# Designing a minibinder around a target proline

A proline sits near the start of one of the target's helices, offering its rigid, nonpolar ring amid a tyrosine, polar side chains and arginines. The target is a bacterial HTH cro/C1-type domain-containing protein, and its partner here is an 84-residue minibinder. None of these binders has been made or tested, so all structures and binding effects are predictions.

Target sequence: MAIRPSEKLHDVGEFIRQQRENAQQSIRDLARSAGVSNPYLSQIERGIRRPSADILQQIARALEISAETLYVRAGILDGTPPETSSVPEAINNDERLTPEQKQSLLSVYRSFVGSQETTAPVADPQ

Starting binder: SPLNNILTPELRVKIRQALRIMREAARRGESADVIAQKVTRFSEENGLFMARHFNRAVNRLWDRLFGGGADDEEEEEEEEELEQ

The two are predicted to dock like this:
């Protein structure tokens, strides 16, 4: 089912609002930090007005989240998975990491990408 | 834009125009949503989304019309100091 453009606009606005509220910021605080007016930010959060990529970048900076996250939700950027090159392979091949650091990173990575499986490599430490 | 750093006479005219739009719409009983759409369209048409003096003036009137609290009072005091 294709998502209509108005649904994407509402989705990014609601996400911005949720992130702002999680950070315990008022609309005034976020608007000041992002350099926009309160009524404009209010319209963005309610999905009434489509912000430009530049405005989204300023909002992301003020919220301390990646601009890519907002671009994907706004439909500006396709959410395409990375090429199939293996992240575990990249971690294992990184000469800057100790074996213990590699194992820790692999454990965290597997936890995040392995849906609901808790195949944590962490054995019960004795 | 150059407008976000300097309060030029041209910017003062645009500020007065936007505030008039907001006050007249409020006097007509238009909702906050309608007023926000009107002033935001004015900002878009004039390239003022990130103009600091413009946004500060709009926010001050917006808070008077629709907001108010201890935090708002602190922000107004800071803006008054900057107007010197």
């Amino acid at each position: 089912m294709a998502i209509r453009p108005s649904e994407k606009l509402h989705d990014v606005g609601e996400f911005i609002r949720q992130q702002r509220e999680n950070a315990q910021q008022s609309i005034r605080d976020l608007a000041r930090s992002a350099g926009v007016s309160n009524p404009y930010l209010s319209q963005i959060e309610r999905g009434i007005r489509r912000p430009s990529a530049d405005i989204l970048q300023q909002i992301a900076r003020a919220l301390e989240i990646s601009a890519e996250t907002l671009y994907v939700r706004a439909g500006i950027l396709d959410g395409t998975p990375p090429e199939t090159s293996s992240v575990p392979e990249a971690i294992n091949n990184d000469e800057r990491l100790t074996p213990e650091q590699k194992q820790s990173l692999l454990s965290v990575y597997r936890s995040f990408v392995g849906s609901q499986e808790t195949t944590a490599p962490v054995a019960d430490p004795q | 834009s150059p407008l976000n750093n300097i309060l030029t006479p041209e910017l003062r005219v645009k500020i007065r125009q936007a505030l008039r739009i907001m006050r007249e719409a409020a006097r007509r009983g238009e909702s906050a949503d309608v007023i926000a759409q009107k002033v935001t369209r004015f900002s878009e048409e004039n390239g003022l989304f990130m103009a600091r003096h413009f946004n500060r003036a709009v926010n001050r009137l917006w808070d008077r019309l629709f907001g108010g609290g201890a935090d708002d009072e602190e922000e107004e005091e800071e803006e008054e100091e900057l107007e010197q």

At the outset, binder Ala36, Val39, Val58 and Trp62 surround that proline, Pro39. The loop between binder helices 2 and 3 meets target Tyr40, Ile55 and Gln58, while acidic binder residues pair with target Arg28, Arg46 and Arg49. Each variant is built from the best design so far, called the parent, and all mutations are in the binder.

## 1. p.Arg41Tyr + p.Val58Tyr + p.Trp62Ile + p.Glu75Leu

Together, these mutations are predicted to weaken binding greatly. In the parent, Val58 and Trp62 of helix 3 lie against target Pro39, Arg41 sits near the like charge of target Arg49, and Glu75 grazes target Arg32. The variant has no reliable modelled placement. Reshaping the proline's surroundings may outweigh any relief from charge repulsion, but no single mutation can be blamed.

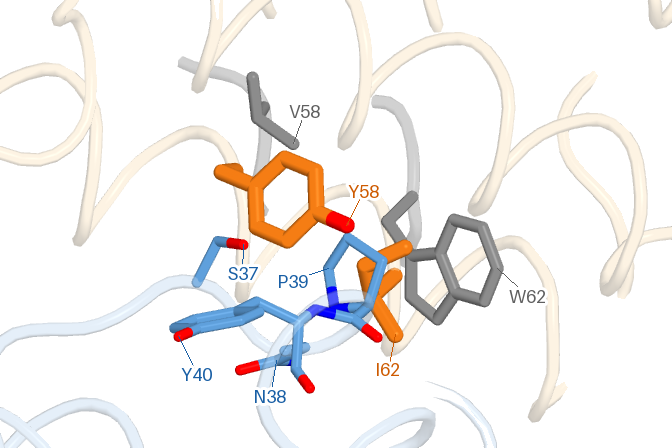
p.Val58Tyr and p.Trp62Ile are overlaid on the parent's pose near target Pro39 and Tyr40, with old side chains gray, new ones orange and target residues blue. Each close-up shows one of several predicted models, with close polar atoms joined by dashes; only those that persist from model to model count as bonds in the text.

## 2. p.Arg41Met + p.Val58Met + p.Asp72Gly + p.Glu75Asp

In this variant, the binder's predicted hold on the target is far weaker, and its position becomes uncertain. Binder Asp72 and Glu75, in helix 4, have little or no target contact to lose. Swapping compact Val58 for a long methionine beside target Pro39 is a plausible cause, although binder Arg41 also changes again.

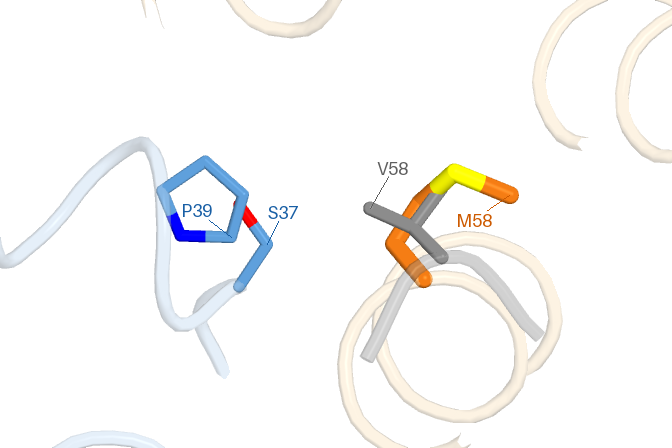
p.Val58Met is shown with target Ser37 and Pro39.

## 3. p.Glu44Gln

The p.Glu44Gln mutant is expected to bind far less avidly than the parent. Binder Glu44, in helix 2, forms a salt bridge with target Arg49. Glutamine has nearly the same shape but no charge, and with it no dependable bound arrangement emerges. That suggests the negative charge itself matters here.

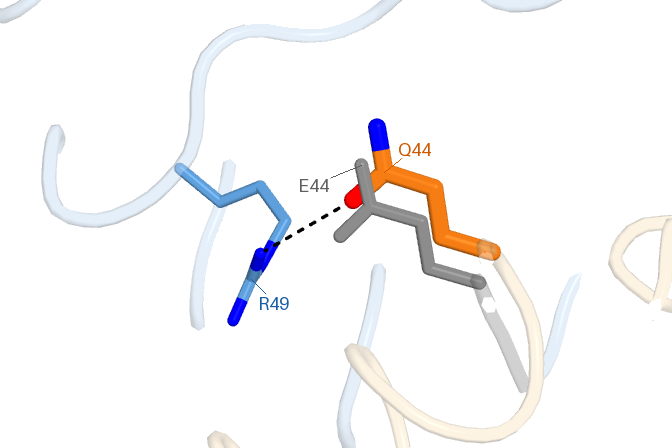
p.Glu44Gln is shown with target Arg49.

## 4. p.Val39Lys

Think of p.Val39Lys as a large predicted downgrade to binding. The parent's Val39, in helix 2, rests against target Pro39, whereas the variant cannot be placed with confidence. Lysine is long and charged, so it probably fits poorly against a nonpolar ring that offers nothing in return for shedding water.

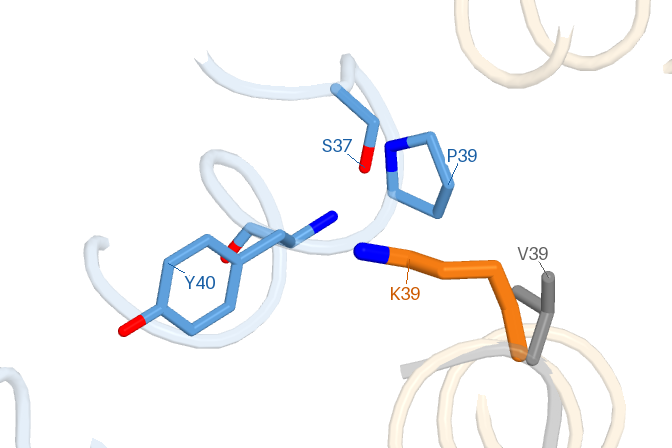
p.Val39Lys is overlaid on the parent's pose beside target Ser37, Pro39 and Tyr40.

## 5. p.Ala36Asn + p.Thr40Asn + p.Phe49Tyr + p.Met50Trp

Should the binder carry these mutations, its affinity is predicted to fall sharply. In the parent, Ala36 touches target Pro39 and Gln43, while Thr40 hydrogen-bonds to that glutamine and meets target Tyr40 and Arg49. In the binder's loop, Phe49 leans on target Tyr40, and Met50 on target Ile55 and Gln58. Every replacement is larger, so crowding could explain why the variant finds no convincing fit.

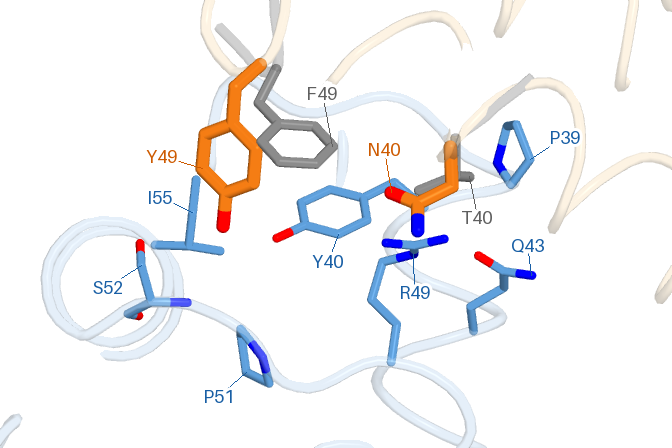
p.Phe49Tyr and p.Thr40Asn are overlaid on the parent's pose near target Tyr40, Gln43, Arg49 and Ile55.

## 6. p.Met50Leu

Set against the parent, p.Met50Leu shows superior predicted binding. Leucine lies against target Ile55 and Gln58 just as methionine does, so the contacts alone do not explain the gain. Being less flexible, leucine may give up less freedom on binding. This variant becomes the parent.

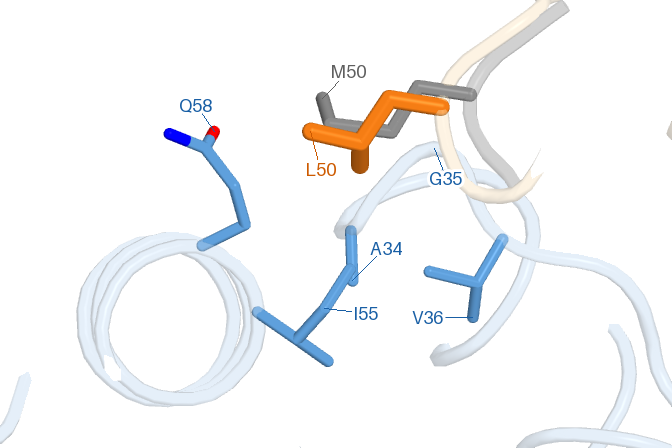
p.Met50Leu is shown with target Val36, Ile55 and Gln58.

## 7. p.Asn59His

The p.Asn59His mutation is predicted to weaken binding severely. Binder Asn59, in helix 3, nestles against target Ser37 and Asn38 and hydrogen-bonds to the latter's backbone. The histidine variant yields no trustworthy complex. A backbone partner has little freedom to adjust, so the bulkier ring may be unable to reproduce the amide's geometry.

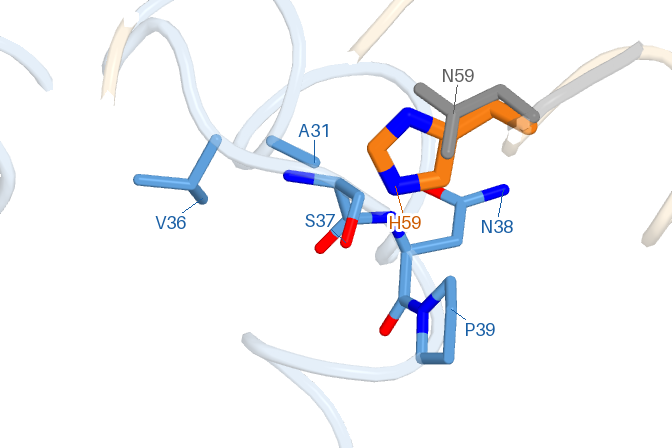
p.Asn59His is overlaid on the parent's pose beside target Ser37, Asn38 and Pro39.

## 8. p.Leu50Asp

In the p.Leu50Asp variant, the binder's modelled hold is much weaker. The parent's leucine meets target Ile55 and Gln58, while the variant has no well-defined position. A likely reason is the cost of pulling a carboxylate out of water and setting it beside a nonpolar isoleucine.

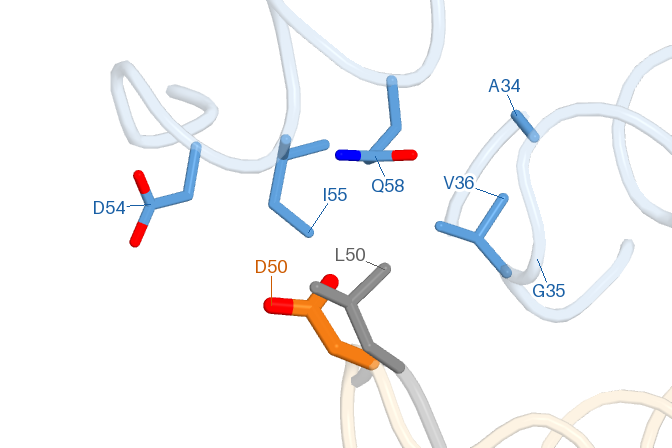
p.Leu50Asp is overlaid on the parent's pose near target Asp54, Ile55 and Gln58.

## 9. p.Phe49Asp + p.Asn55Asp + p.Asn59Met + p.Asp63Pro

This mutant is expected to bind much less avidly than the parent, and how it would sit is unclear. The mutations disturb binder Phe49's contact with target Tyr40, the hydrogen bonds from binder Asn55 and Asn59 to the target backbone at Gly35 and Asn38, and binder Asp63's salt bridge with target Arg28. Proline may also distort helix 3. These effects cannot be separated.

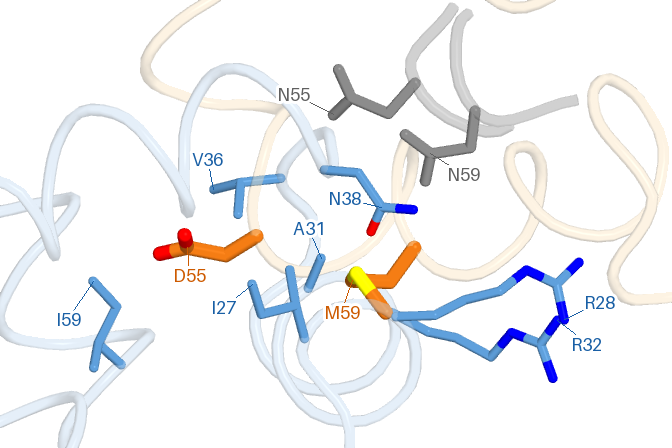
p.Asn59Met and p.Asn55Asp are overlaid on the parent's pose near target Arg28, Val36 and Asn38.

## 10. p.Asp33Arg + p.Ala36Ser + p.Phe49Val + p.Val58Thr

This combination amounts to a major predicted downgrade, with no reliable bound structure. Binder Asp33 pairs with target Arg46, so an arginine there could turn attraction into repulsion. Binder Ala36 and Val58 both gain hydroxyl groups where they meet target Pro39, and Phe49 shrinks beside target Tyr40. Any of these could contribute.

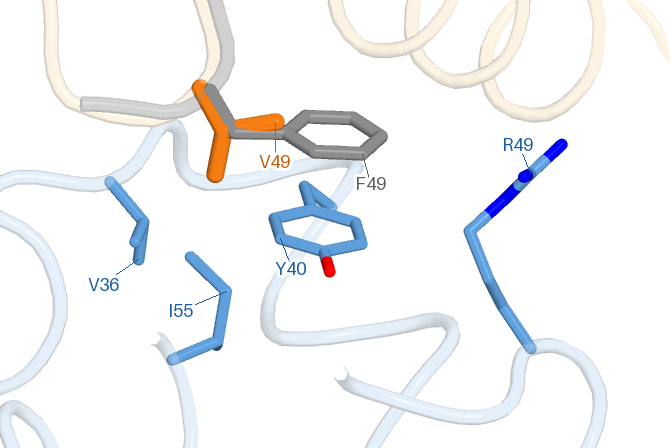
p.Phe49Val is overlaid on the parent's pose near target Tyr40, Arg49 and Ile55.

## 11. p.Ala36Leu

Should the binder carry p.Ala36Leu, its computed affinity drops steeply. The parent's alanine sits against target Pro39, and the leucine variant cannot be positioned reliably. Both side chains are nonpolar, which points to size: helix 2 may pass too close to the target to accommodate leucine.

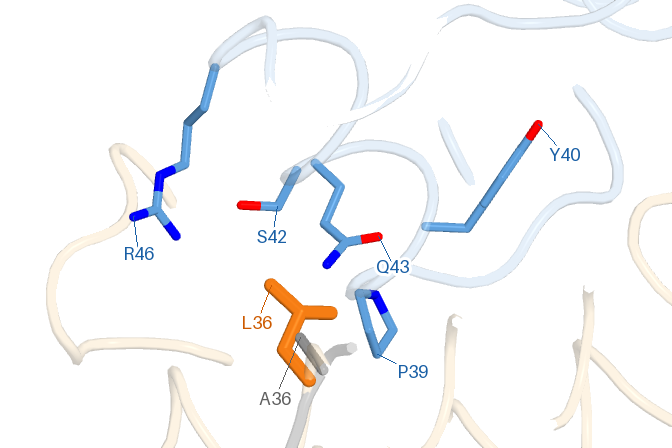
p.Ala36Leu is shown with target Pro39, Gln43 and Arg46.

## 12. p.Glu44Lys

Compared with the parent, p.Glu44Lys has far inferior predicted binding. The salt-bridge partner of target Arg49 becomes positive, and no credible complex results. Repulsion may contribute, but neutral glutamine also fares badly here, so loss of the negative charge is the simplest explanation for both.

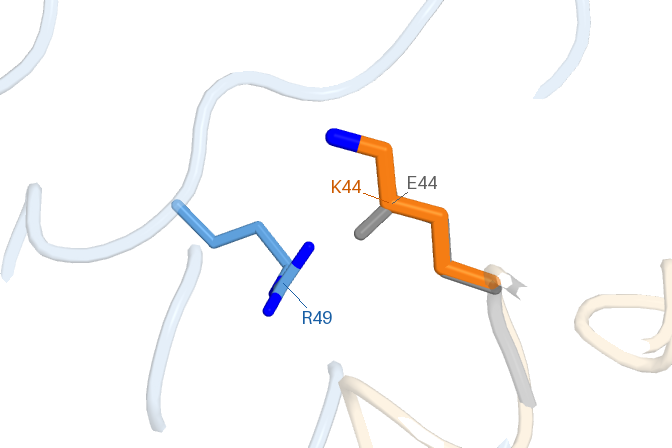
p.Glu44Lys is overlaid on the parent's pose beside target Arg49.

## 13. p.Phe49Leu

The p.Phe49Leu mutation is predicted to strengthen binding. Leucine keeps the loop's contact with target Tyr40, so an aromatic partner appears unnecessary. It may settle against the tyrosine more comfortably, though the unchanged contact leaves the reason open. The mutation joins p.Met50Leu in the new parent.

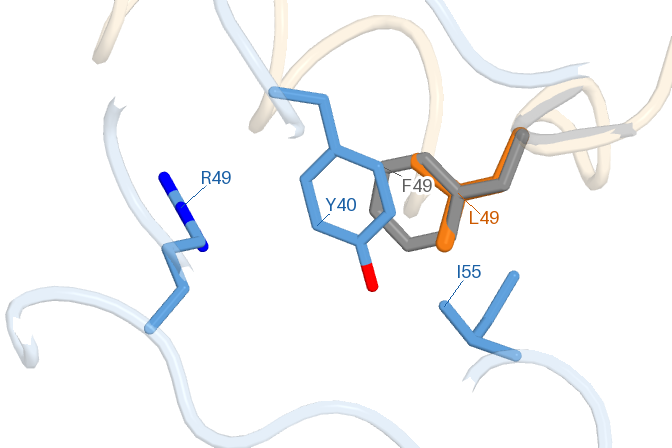
p.Phe49Leu is shown with target Tyr40, Arg49 and Ile55.

## 14. p.Leu61Lys

In the p.Leu61Lys variant, the binder's predicted hold is about the same. Neither side chain at this helix 3 position makes lasting contact with the target, which probably explains the tolerance for a charge. Elsewhere, binder Ala36 loses touch with target Gln43 at no evident cost. The parent stays as it is.

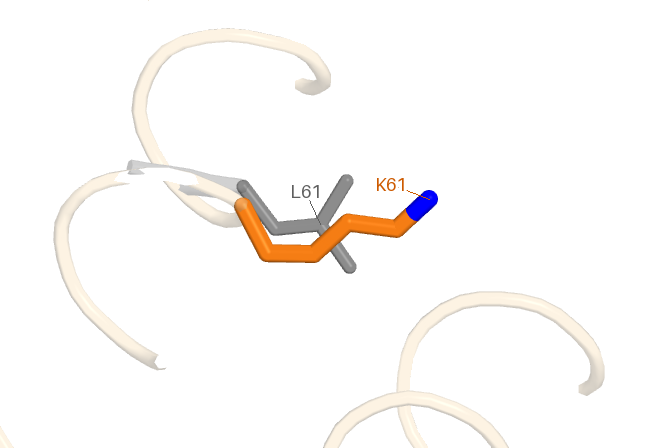
p.Leu61Lys is shown with no target residue close enough to draw.

## 15. p.Gln37Asp + p.Thr40Val + p.Ser43Ala + p.Asp63Glu

This mutant is expected to bind more avidly than the parent. In binder helix 2, Asp37 forms a salt bridge with target Arg49, replacing Gln37's backbone hydrogen bond to that residue. Binder Val40 gives up threonine's hydrogen bond to target Gln43 but fits against target Pro39, Tyr40, Gln43 and Arg49. Binder position 43 has no stable contact before or after, and Glu63 trades aspartate's salt bridge with target Arg28 for a hydrogen bond to target Asn38.

Meanwhile, binder Ala36 and Val39 lose contact with the proline, and Ala36 with target Gln43 too. The new charge pair and valine's nonpolar surface may more than compensate, but the credit belongs to the set. All four mutations are carried forward.

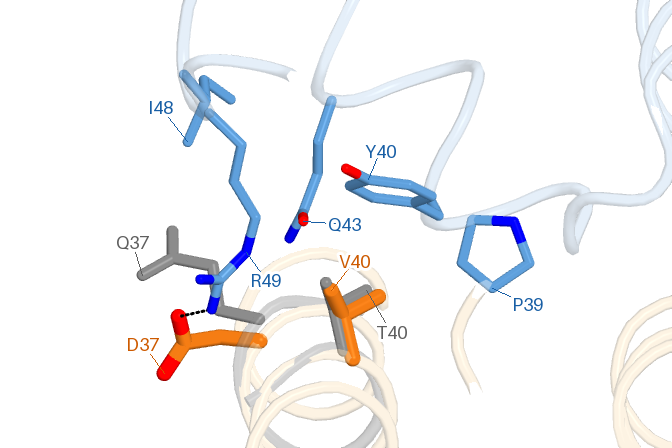
p.Thr40Val and p.Gln37Asp are shown with target Pro39, Tyr40, Gln43 and Arg49.

## 16. p.Leu50Gly + p.Asp72Glu + p.Glu73Ala + p.Glu81Asp

Think of this set as roughly neutral for predicted binding. Binder Gly50 only brushes target Gly35, Ile55 and Gln58, and the helix 4 positions remain without steady contacts. Binder Asn59 gains a hydrogen bond to the backbone of target Val36, and binder Trp62 now meets target Asn38, perhaps offsetting the missing leucine. Aspartate's poor showing at position 50 may therefore reflect its charge more than lost packing, though the backgrounds differ. The parent is kept.

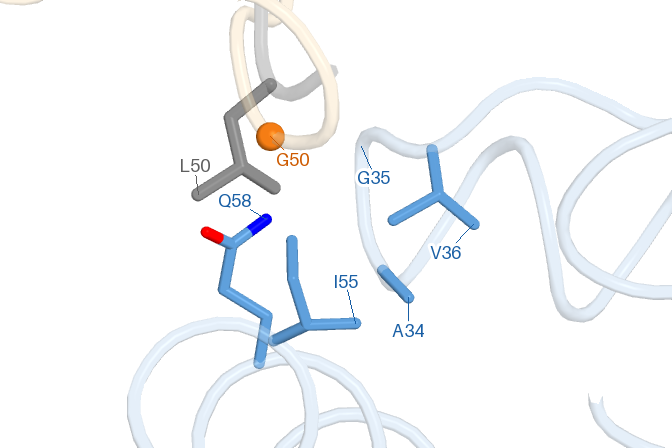
p.Leu50Gly is shown with target Gly35, Ile55 and Gln58.

## What this target wants from a binder

The best design is variant 15, predicted to bind far better than the start and modelled with a confident interface. It carries p.Gln37Asp + p.Thr40Val + p.Ser43Ala + p.Phe49Leu + p.Met50Leu + p.Asp63Glu.

Final binder: SPLNNILTPELRVKIRQALRIMREAARRGESADVIADKVVRFAEENGLLLARHFNRAVNRLWERLFGGGADDEEEEEEEEELEQ

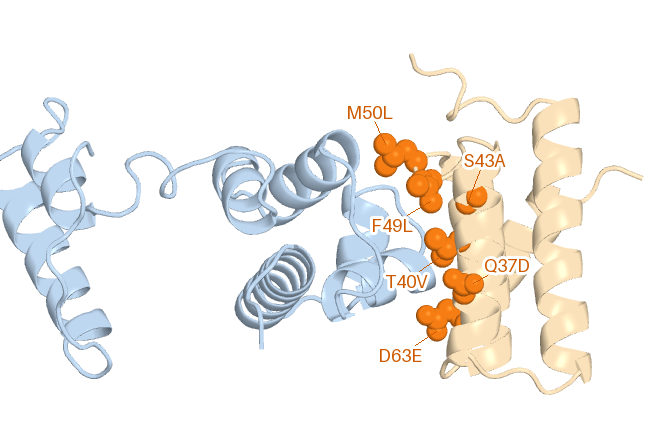
The final complex shows the target in pale blue and the binder in pale orange, with side chains that differ from the start as orange spheres.

The predictions favor acidic side chains facing the target's arginines: binder Asp33 for target Arg46, and binder Asp37 and Glu44 for target Arg49. The evidence is clearest at Glu44, where both neutralizing and reversing the charge are very costly.

Around target Pro39, they favor a nonpolar surface, supplied by binder Val40, Val58 and Trp62, although none of these is varied alone. In the binder's loop, leucine is individually preferred to the original residue at both 49 and 50, facing target Tyr40 and Ile55 respectively. Along the target's Gly35 to Asn38 stretch, the favored design uses hydrogen bonds, from the short amides of binder Asn55 and Asn59 and from Glu63.

On the binder, the predictions argue against leucine's bulk at 36, lysine at 39, aspartate at 50 and histidine at 59. They favor a close nonpolar fit around the proline and tyrosine, with negative charge for the arginines and asparagines for the target's backbone.